User: A proline near the end of my target, a Toprim domain-containing protein from Bacillales, lies beneath a cluster of side chains from a 73-residue helical minibinder.

The target is: MEFRRVLIVEGASDRQRLQKVLAEQVEIICTNGTVSPYRIEEMLMPYEDCELFVFFDADESGEKIRTLFKRAYPEAIHLYTERVYKQVETTPYRVLASILLAENFEIHPEFLL

The starting binder is: MTEAERLRALIARLRANPSPGNERKLQQAIVDYNRARKAQPKSPEYEAAADQRRRIKNKRRAAKGLPPKPPRQ

Predicted complex (target, then binder):
Amino acid sequence: MEFRRVLIVEGASDRQRLQKVLAEQVEIICTNGTVSPYRIEEMLMPYEDCELFVFFDADESGEKIRTLFKRAYPEAIHLYTERVYKQVETTPYRVLASILLAENFEIHPEFLL
Amino acid sequence: MTEAERLRALIARLRANPSPGNERKLQQAIVDYNRARKAQPKSPEYEAAADQRRRIKNKRRAAKGLPPKPPRQ
Repeated sequence: MEFRRVLIVEGASDRQRLQKVLAEQVEIICTNGTVSPYRIEEMLMPYEDCELFVFFDADESGEKIRTLFKRAYPEAIHLYTERVYKQVETTPYRVLASILLAENFEIHPEFLL
Repeated sequence: MTEAERLRALIARLRANPSPGNERKLQQAIVDYNRARKAQPKSPEYEAAADQRRRIKNKRRAAKGLPPKPPRQ
């Protein structure tokens, strides 16, 4: 299957939480603490033809990785949770669904209720 | 009421009344909801942002010696 859109998150718990909300097959890549430009480019080279969406935590670690992505892939779309929730993993499902829906991902609409 | 709004209301009713028959209807309603949402036209702002991202990507690709990507259809 050819993926047209790819989500990039920090860890497997973030991926699992997003997968629960999504109603479509989406490739989700975990950085797992990767913080170098070379490692980011190596990780994403197979996805050169894909539209990139980055969704990192609202903390210092997440902002550091976002800065590297802005340099390496300036076309990437950055998704943000609210500071009150701090992490993707701890963001309410309704909020995650709203964020993804705004970018036209297929979502399970019961999470918007 | 739009089709997407109608389907969201139906999904809520099916969730409130679980049964094997309603579970099948719920699965179909979710598929129908996502289809109805995807069929809605994209805003000009969405299209313009997508075009800008394509231009930025092609600038990055040129700096690395890669050929440009054509617009998506």

What can we learn from swaps in this binder?

Advisor: Each step can be compared with the baseline, meaning the best design so far. All structures and outcomes here are computed predictions, with no binding measurements behind them.

User: Lys38, on the binder's second helix, forms a salt bridge with target Glu106. Rate Lys38His as a modification.

Advisor: Harmful, most likely, with a large predicted loss. The binder no longer has a reliable placement. Histidine is shorter and mostly uncharged, so it probably cannot sustain the bridge.

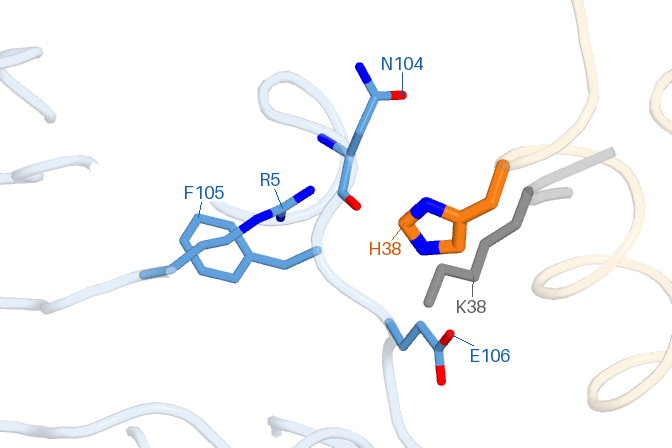
Lys38His near target Asn104 and Glu106, with the old side chain gray, the new one orange and target residues blue. Here and below, any dashes link polar atoms that lie close in one sampled model; the text counts only contacts that most of the models share.

User: Ile56, on the third helix, rests against target Pro74 and Glu75. Does Ile56Phe push affinity up or down?

Advisor: Down, in the prediction, and the binding arrangement becomes uncertain. The ring may be too bulky for the space that isoleucine fills.

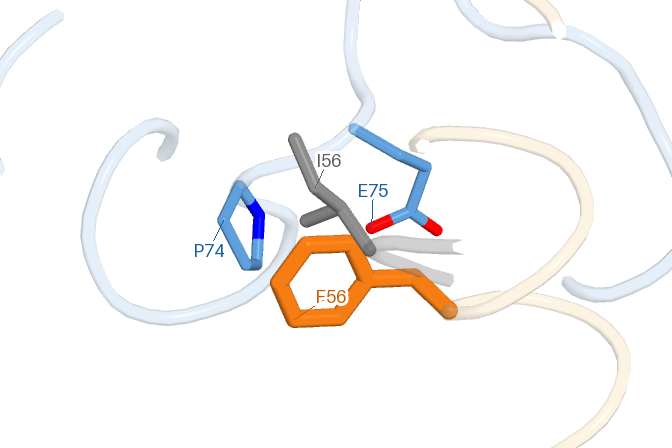
Ile56Phe beside target Pro74 and Glu75.

User: Lys38 pairs with target Glu106, while third-helix Tyr46 grazes target Glu103 and Asn104. Does Lys38Glu/Tyr46Lys compromise binding relative to the baseline?

Advisor: Yes, predicted binding is weaker, and no dependable complex emerges. A glutamate facing Glu106 plausibly turns attraction into repulsion, though the effects of the two swaps cannot be separated.

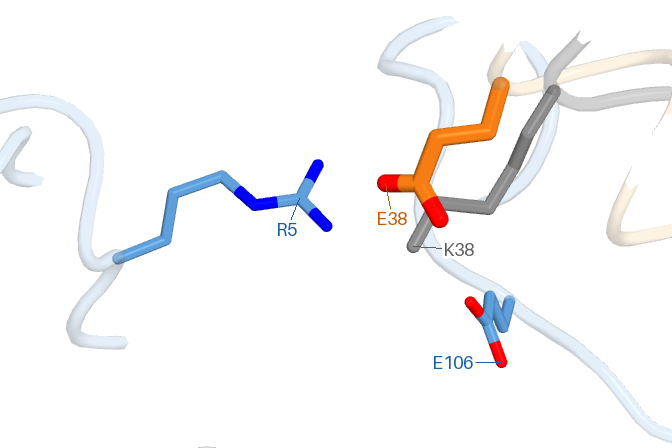
Lys38Glu with target Arg5 and Glu106.

User: Second-helix Arg37 leans on target Leu101, and Lys69, in the binder's tail, bridges to target Asp49. How would you rate Arg37Tyr/Lys69Leu?

Advisor: Beneficial, most likely. Predicted binding improves, and both swaps enter the baseline. Tyr37 keeps the Leu101 contact, while Leu69 gives up the bridge and settles against target Phe3. Elsewhere, binder Lys38 meets target Asn104, and binder Lys42 and Tyr46 gain hydrogen bonds to the target's Ala102 backbone and Glu103, respectively. Uncharged side chains may suit Leu101 and Phe3 better, but neither swap can be credited alone.

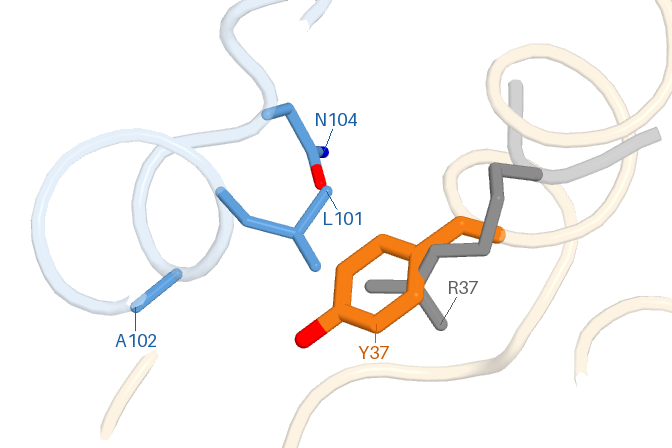
Arg37Tyr near target Leu101, Ala102 and Asn104.

User: Arg8, on the first helix, lies against target Pro109 and Leu112. I'd welcome your opinion on whether Arg8Glu moves affinity up or down.

Advisor: Far down, as modelled, leaving no trustworthy placement. The target is acidic around this site, so replacing a long positive side chain with a shorter negative one may cost both packing and attraction.

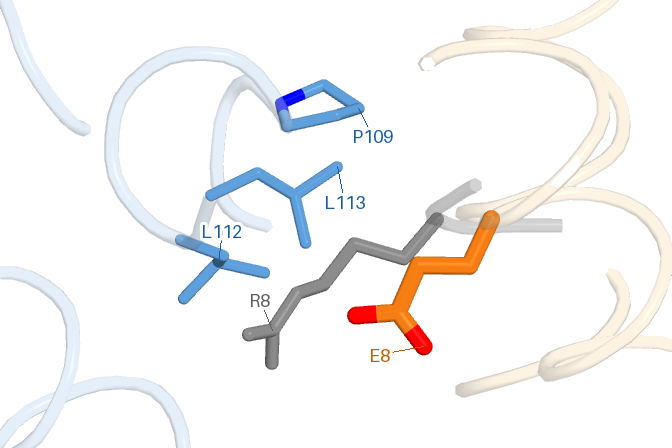
Arg8Glu beside target Pro109, Leu112 and Leu113.

User: Third-helix Arg53 runs along target Glu75 and Ile77. Does Arg53Phe compromise binding?

Advisor: Yes, severely, according to the prediction, and where the binder sits becomes unclear. A bulky aromatic ring probably fits this partly charged surface less well than flexible arginine.

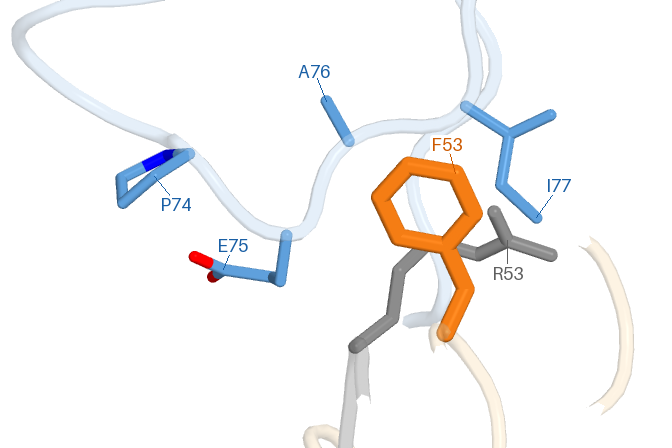
Arg53Phe near target Glu75 and Ile77.

User: First-helix Arg15 touches target Glu110 and forms a salt bridge with it. Rate Arg15Val.

Advisor: Beneficial, most likely, and the predicted gain is large, so it joins the baseline. Val15 nestles against target Leu113, as does binder Ala12. Binder Arg8 gains a hydrogen bond to the backbone of target Leu112, and binder Ile30 reaches target Glu110. A small nonpolar residue seems to let the target's hydrophobic end settle against the helix, which may be worth more than the bridge.

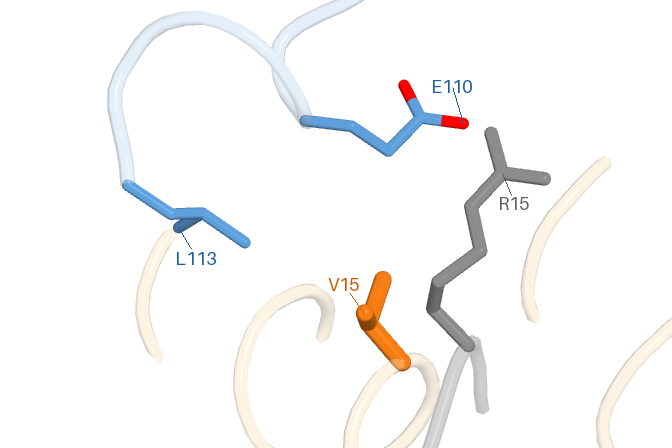
Arg15Val with target Glu110 and Leu113.

User: Tyr37 contacts target Leu101, and Arg53 contacts target Glu75 and Ile77. Which way does Tyr37His/Arg53Asp push affinity?

Advisor: Sharply down, in the prediction, with no convincing complex. Aspartate may be repelled by Glu75, and histidine offers Leu101 less nonpolar surface. Either could contribute.

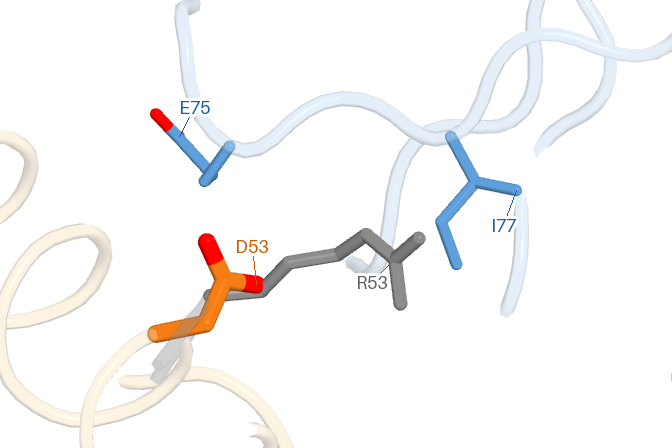
Arg53Asp, laid onto the earlier design's pose, near target Glu75 and Ile77.

User: Neither first-helix Ala4 nor third-helix Gln52 touches the target consistently. Does Ala4Val/Gln52Lys compromise binding?

Advisor: Yes, the computed loss is large. Both new residues also lack steady contacts. Binder Arg8 loses target Leu112 and binder Ile30 loses target Glu110, while binder Tyr37 and Lys64 pick up target Asn104 and Glu41, respectively. These indirect changes do not readily explain such a drop.

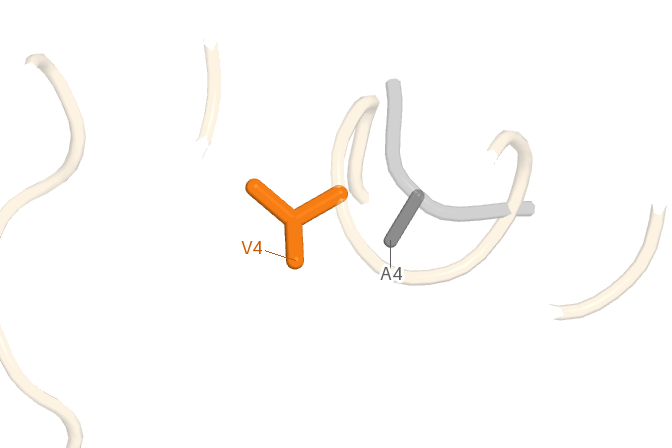
Ala4Val, with the old binder laid onto the new pose and no target residue close enough to draw.

User: Lys38 touches target Asn104 and bridges to Glu106, while Arg53 lies on target Glu75 and Ile77. Rate Lys38Tyr/Arg53Tyr.

Advisor: Very harmful to predicted binding, most likely, and the placement is unreliable. Both swaps remove a positive charge beside a target glutamate. That is a plausible cause, consistent with the earlier single swaps at these positions.

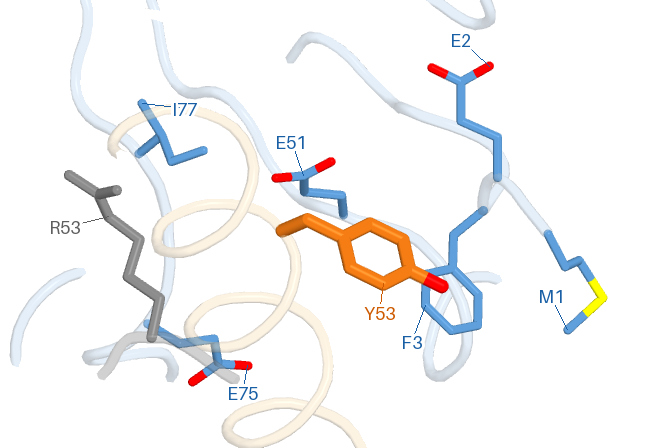
Arg53Tyr, laid onto the earlier design's pose, with target Phe3, Glu51, Glu75 and Ile77.

User: Lys64, late in the third helix, bridges to target Glu48. Would Lys64Arg send affinity up or down?

Advisor: Neither direction, it seems. Predicted binding is about level, so the baseline keeps lysine. Arg64 bridges to target Glu41 instead and hydrogen-bonds to the backbone of target Ala72. Other contacts come and go, including the loss of binder Lys57's bridge to target Glu75. Either positive residue can apparently find an acidic partner here.

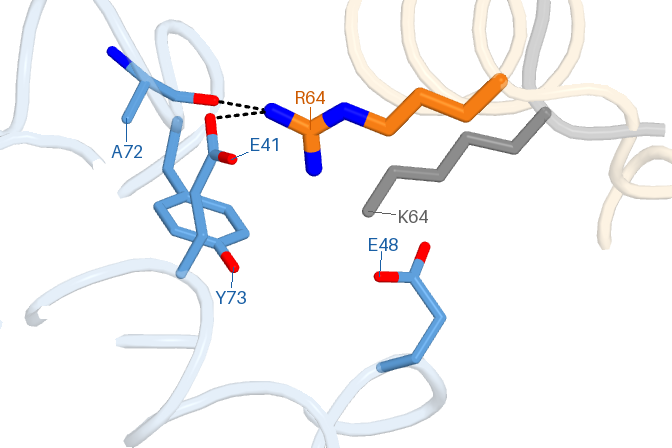
Lys64Arg among target Glu41, Glu48, Ala72 and Tyr73.

User: Second-helix Asn34 touches target Glu106 and hydrogen-bonds to the backbone of target Ile107. In the tail, Pro70 meets target Met1. Does Asn34Met/Pro70Ile compromise binding?

Advisor: Yes, heavily, as modelled. Met34 lies against target Leu101 and Glu106, Ile70 finds no lasting partner, and the binder shifts. Its Arg8 and Ile11 leave target Leu112 and Pro109, although new contacts form nearby. Methionine cannot replace asparagine's hydrogen bond, which may hold the binder in register, but the tail swap could also matter.

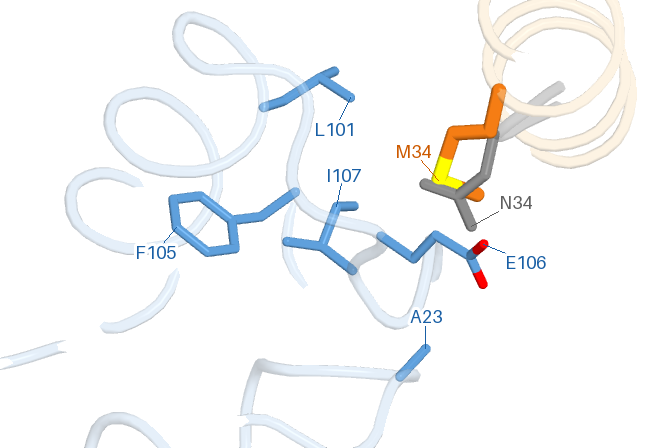
Asn34Met near target Leu101, Glu106 and Ile107.

User: Arg8 holds target Leu112 through packing and a backbone hydrogen bond. Third-helix Arg60 bridges to target Glu48 and Glu75 and rests on target Tyr73. Rate Arg8Ile/Arg60Tyr.

Advisor: Harmful, most likely, by a wide predicted margin. Ile8 only brushes target Pro109, Leu112 and Leu113, and Tyr60 merely skims target Glu41 and Ala72. Binder Lys42 and Tyr46 lose hydrogen bonds too. Giving up the arginines' polar contacts for so little packing is the likely cost, in unknown shares.

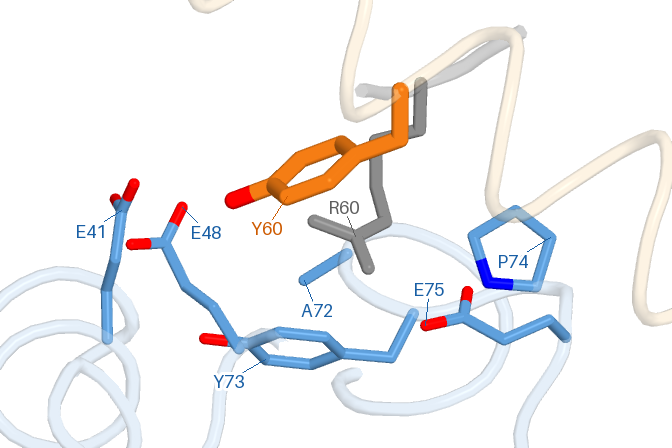
Arg60Tyr with target Glu41, Glu48, Ala72, Tyr73 and Glu75.

User: Returning to Lys64 and its bridge to target Glu48, does Lys64Glu push affinity up or down?

Advisor: Steeply down, by prediction, with no well-defined binding arrangement. Since arginine is tolerated here, charge is the likeliest reason: glutamate would face an acidic patch.

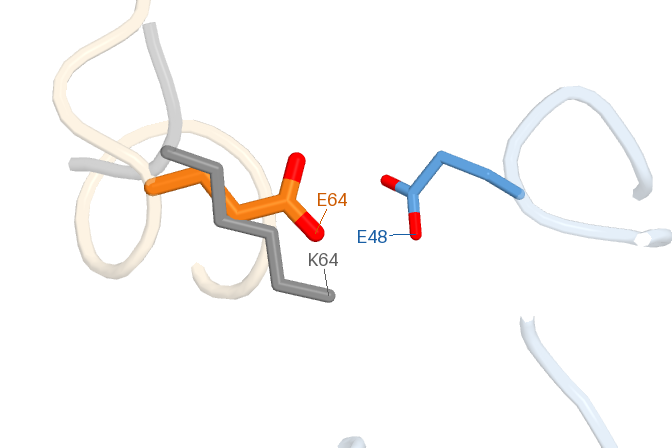
Lys64Glu, laid onto the earlier design's pose, beside target Glu48.

User: Second-helix Ile30 sits against target Pro109 and Glu110. Does Ile30Tyr compromise binding?

Advisor: Yes, binding is expected to weaken. Tyr30 keeps Pro109, touches target Ile107 and hydrogen-bonds to its backbone. However, binder Ala12, Lys38 and Lys42 lose contacts with target Leu113, Glu106 and Ala102, respectively. The larger ring may gain its local bond at the expense of the surrounding fit.

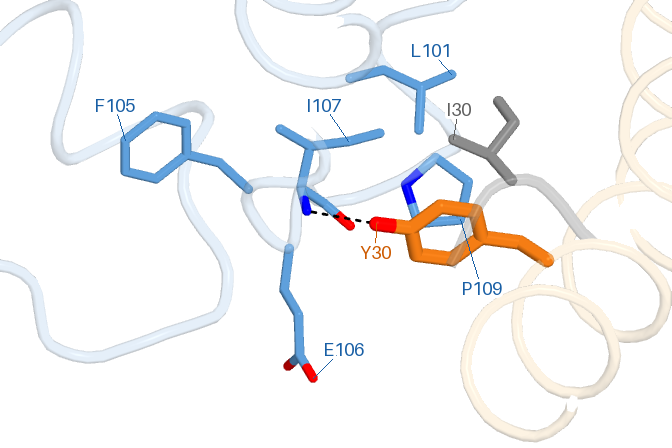
Ile30Tyr, with the old binder laid onto the new pose, near target Ile107 and Pro109.

User: On the third helix, Arg54 leans on target Phe3, and Arg61 bridges to target Glu48 and Asp49. Rate Arg54Tyr/Arg61Tyr.

Advisor: Harmful, most likely, with a large computed drop. Tyr54 stays on Phe3, while Tyr61 touches Glu48 and hydrogen-bonds to its backbone. Both of Arg61's bridges are gone, as is binder Lys57's bridge to target Glu75. Neutral rings probably serve this acidic region poorly, though neither swap is isolated.

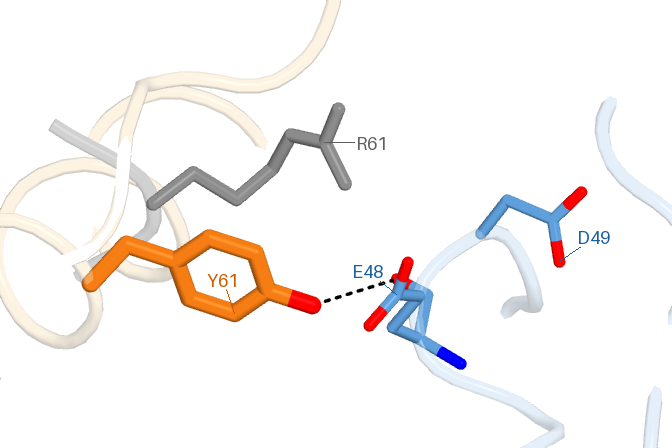
Arg61Tyr beside target Glu48 and Asp49.

User: With Ile30 on target Pro109 and Glu110, and Pro70 on target Met1, does Ile30Val/Pro70Asp move affinity up or down?

Advisor: Down, as modelled. Val30 retains only Pro109, Asp70 has no stable contact, and binder Tyr33 loses target Leu112. Binder Lys42 also loses its hydrogen bonds. Valine may be too small where tyrosine seems too large, although the tail swap clouds that reading.

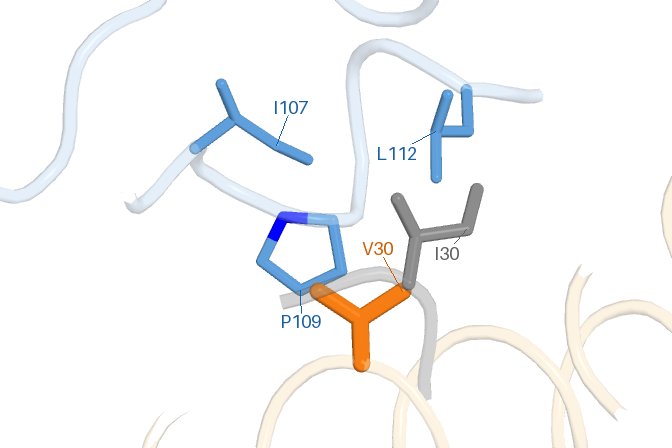
Ile30Val, with the old binder laid onto the new pose, beside target Ile107, Pro109 and Leu112.

User: Arg53 contacts target Glu75 and Ile77, and its neighbor Arg54 rests on target Phe3. Does Arg53Pro/Arg54Met compromise binding?

Advisor: Yes, predicted binding falls. Pro53 keeps the same partners, while Met54 meets target Glu51 instead of Phe3. Binder Arg60 and Arg61 gain hydrogen bonds to the target's backbone, but binder Lys42 and Tyr46 lose their holds on target Ala102 and Glu103. Proline may strain the helix, and the reduced positive charge may also count.

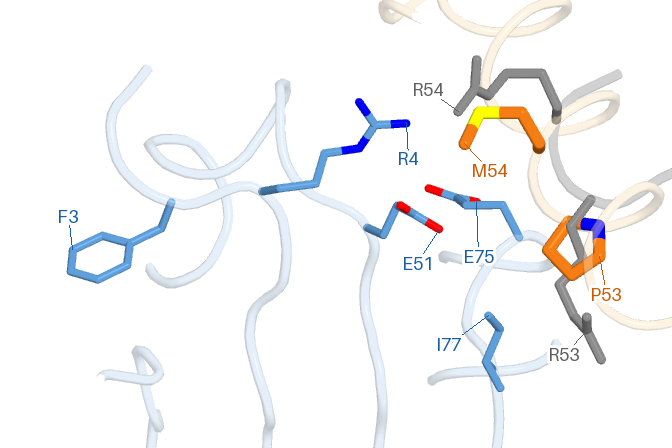
Arg53Pro/Arg54Met near target Phe3, Glu51, Glu75 and Ile77.

User: Asn34 hydrogen-bonds to the backbone of target Ile107, and Lys38 bridges to target Glu106, which both touch. Rate Asn34Met/Lys38Arg.

Advisor: Harmful, most likely, and the predicted loss is large. Met34 still touches Glu106 and Arg38 keeps the bridge, but the backbone bond disappears and the binder shifts. Its Arg8 and Ile11 leave target Leu112 and Pro109, while its Glu23 and Leu26 move onto target Leu113. Both designs containing Met34 shift, which points to the loss of asparagine, though that swap never appears alone.

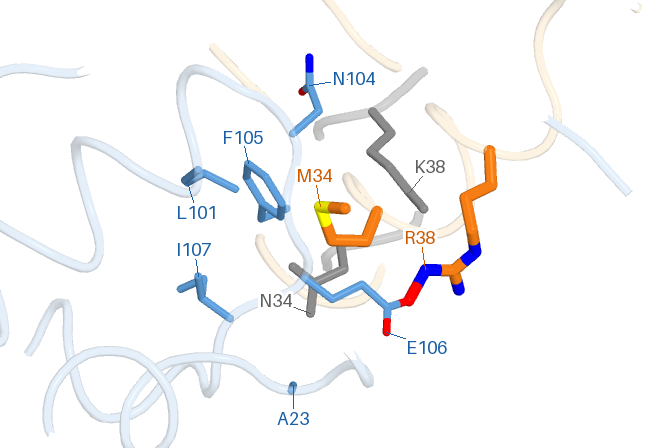
Asn34Met/Lys38Arg with target Leu101, Asn104, Glu106 and Ile107.

User: Which design comes out best overall?

Advisor: The one carrying Arg15Val/Arg37Tyr/Lys69Leu. It is predicted to bind far better than the start, with a confidently modelled interface.

Its sequence is: MTEAERLRALIARLVANPSPGNERKLQQAIVDYNRAYKAQPKSPEYEAAADQRRRIKNKRRAAKGLPPLPPRQ

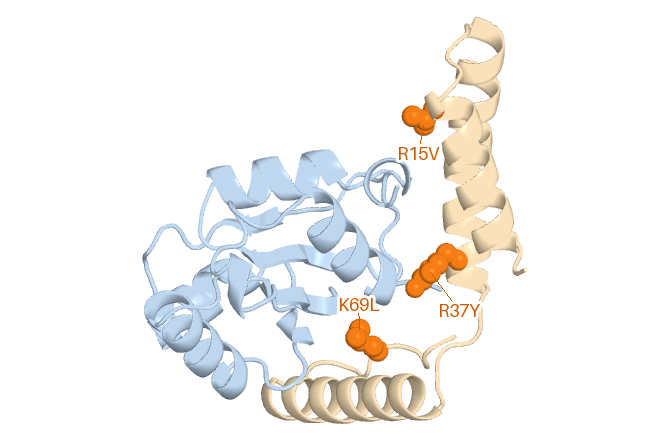
The whole final complex, with the target pale blue, the binder pale orange and the side chains that differ from the start as orange spheres.

User: What does this target want from a binder?

Advisor: The predictions favor nonpolar contact around target Pro109, Leu112 and Leu113, supplied by binder Ile11, Ala12, Val15, Ile30 and Tyr33. Position 15 does better with a small hydrophobic side chain than with a salt bridge, and position 30 appears to suit a medium-sized one. Binder Tyr37 and Leu69, facing target Leu101 and Phe3, are favored as a pair.

They also favor positive side chains along the acidic surfaces: binder Lys38 at target Glu106, and binder Arg53, Lys57, Arg60, Arg61 and Lys64 across target Glu48, Asp49 and Glu75. Arginine serves about equally at position 64. Binder Arg8 and Asn34 bond to the target's backbone and probably help set the alignment.

The changes to avoid, as modelled, are acidic residues at binder positions 8 and 64 and probably 38 and 53, aromatic rings in place of Ile30, Lys38, Arg53 or Ile56, and most likely anything that gives up Asn34's hydrogen bond.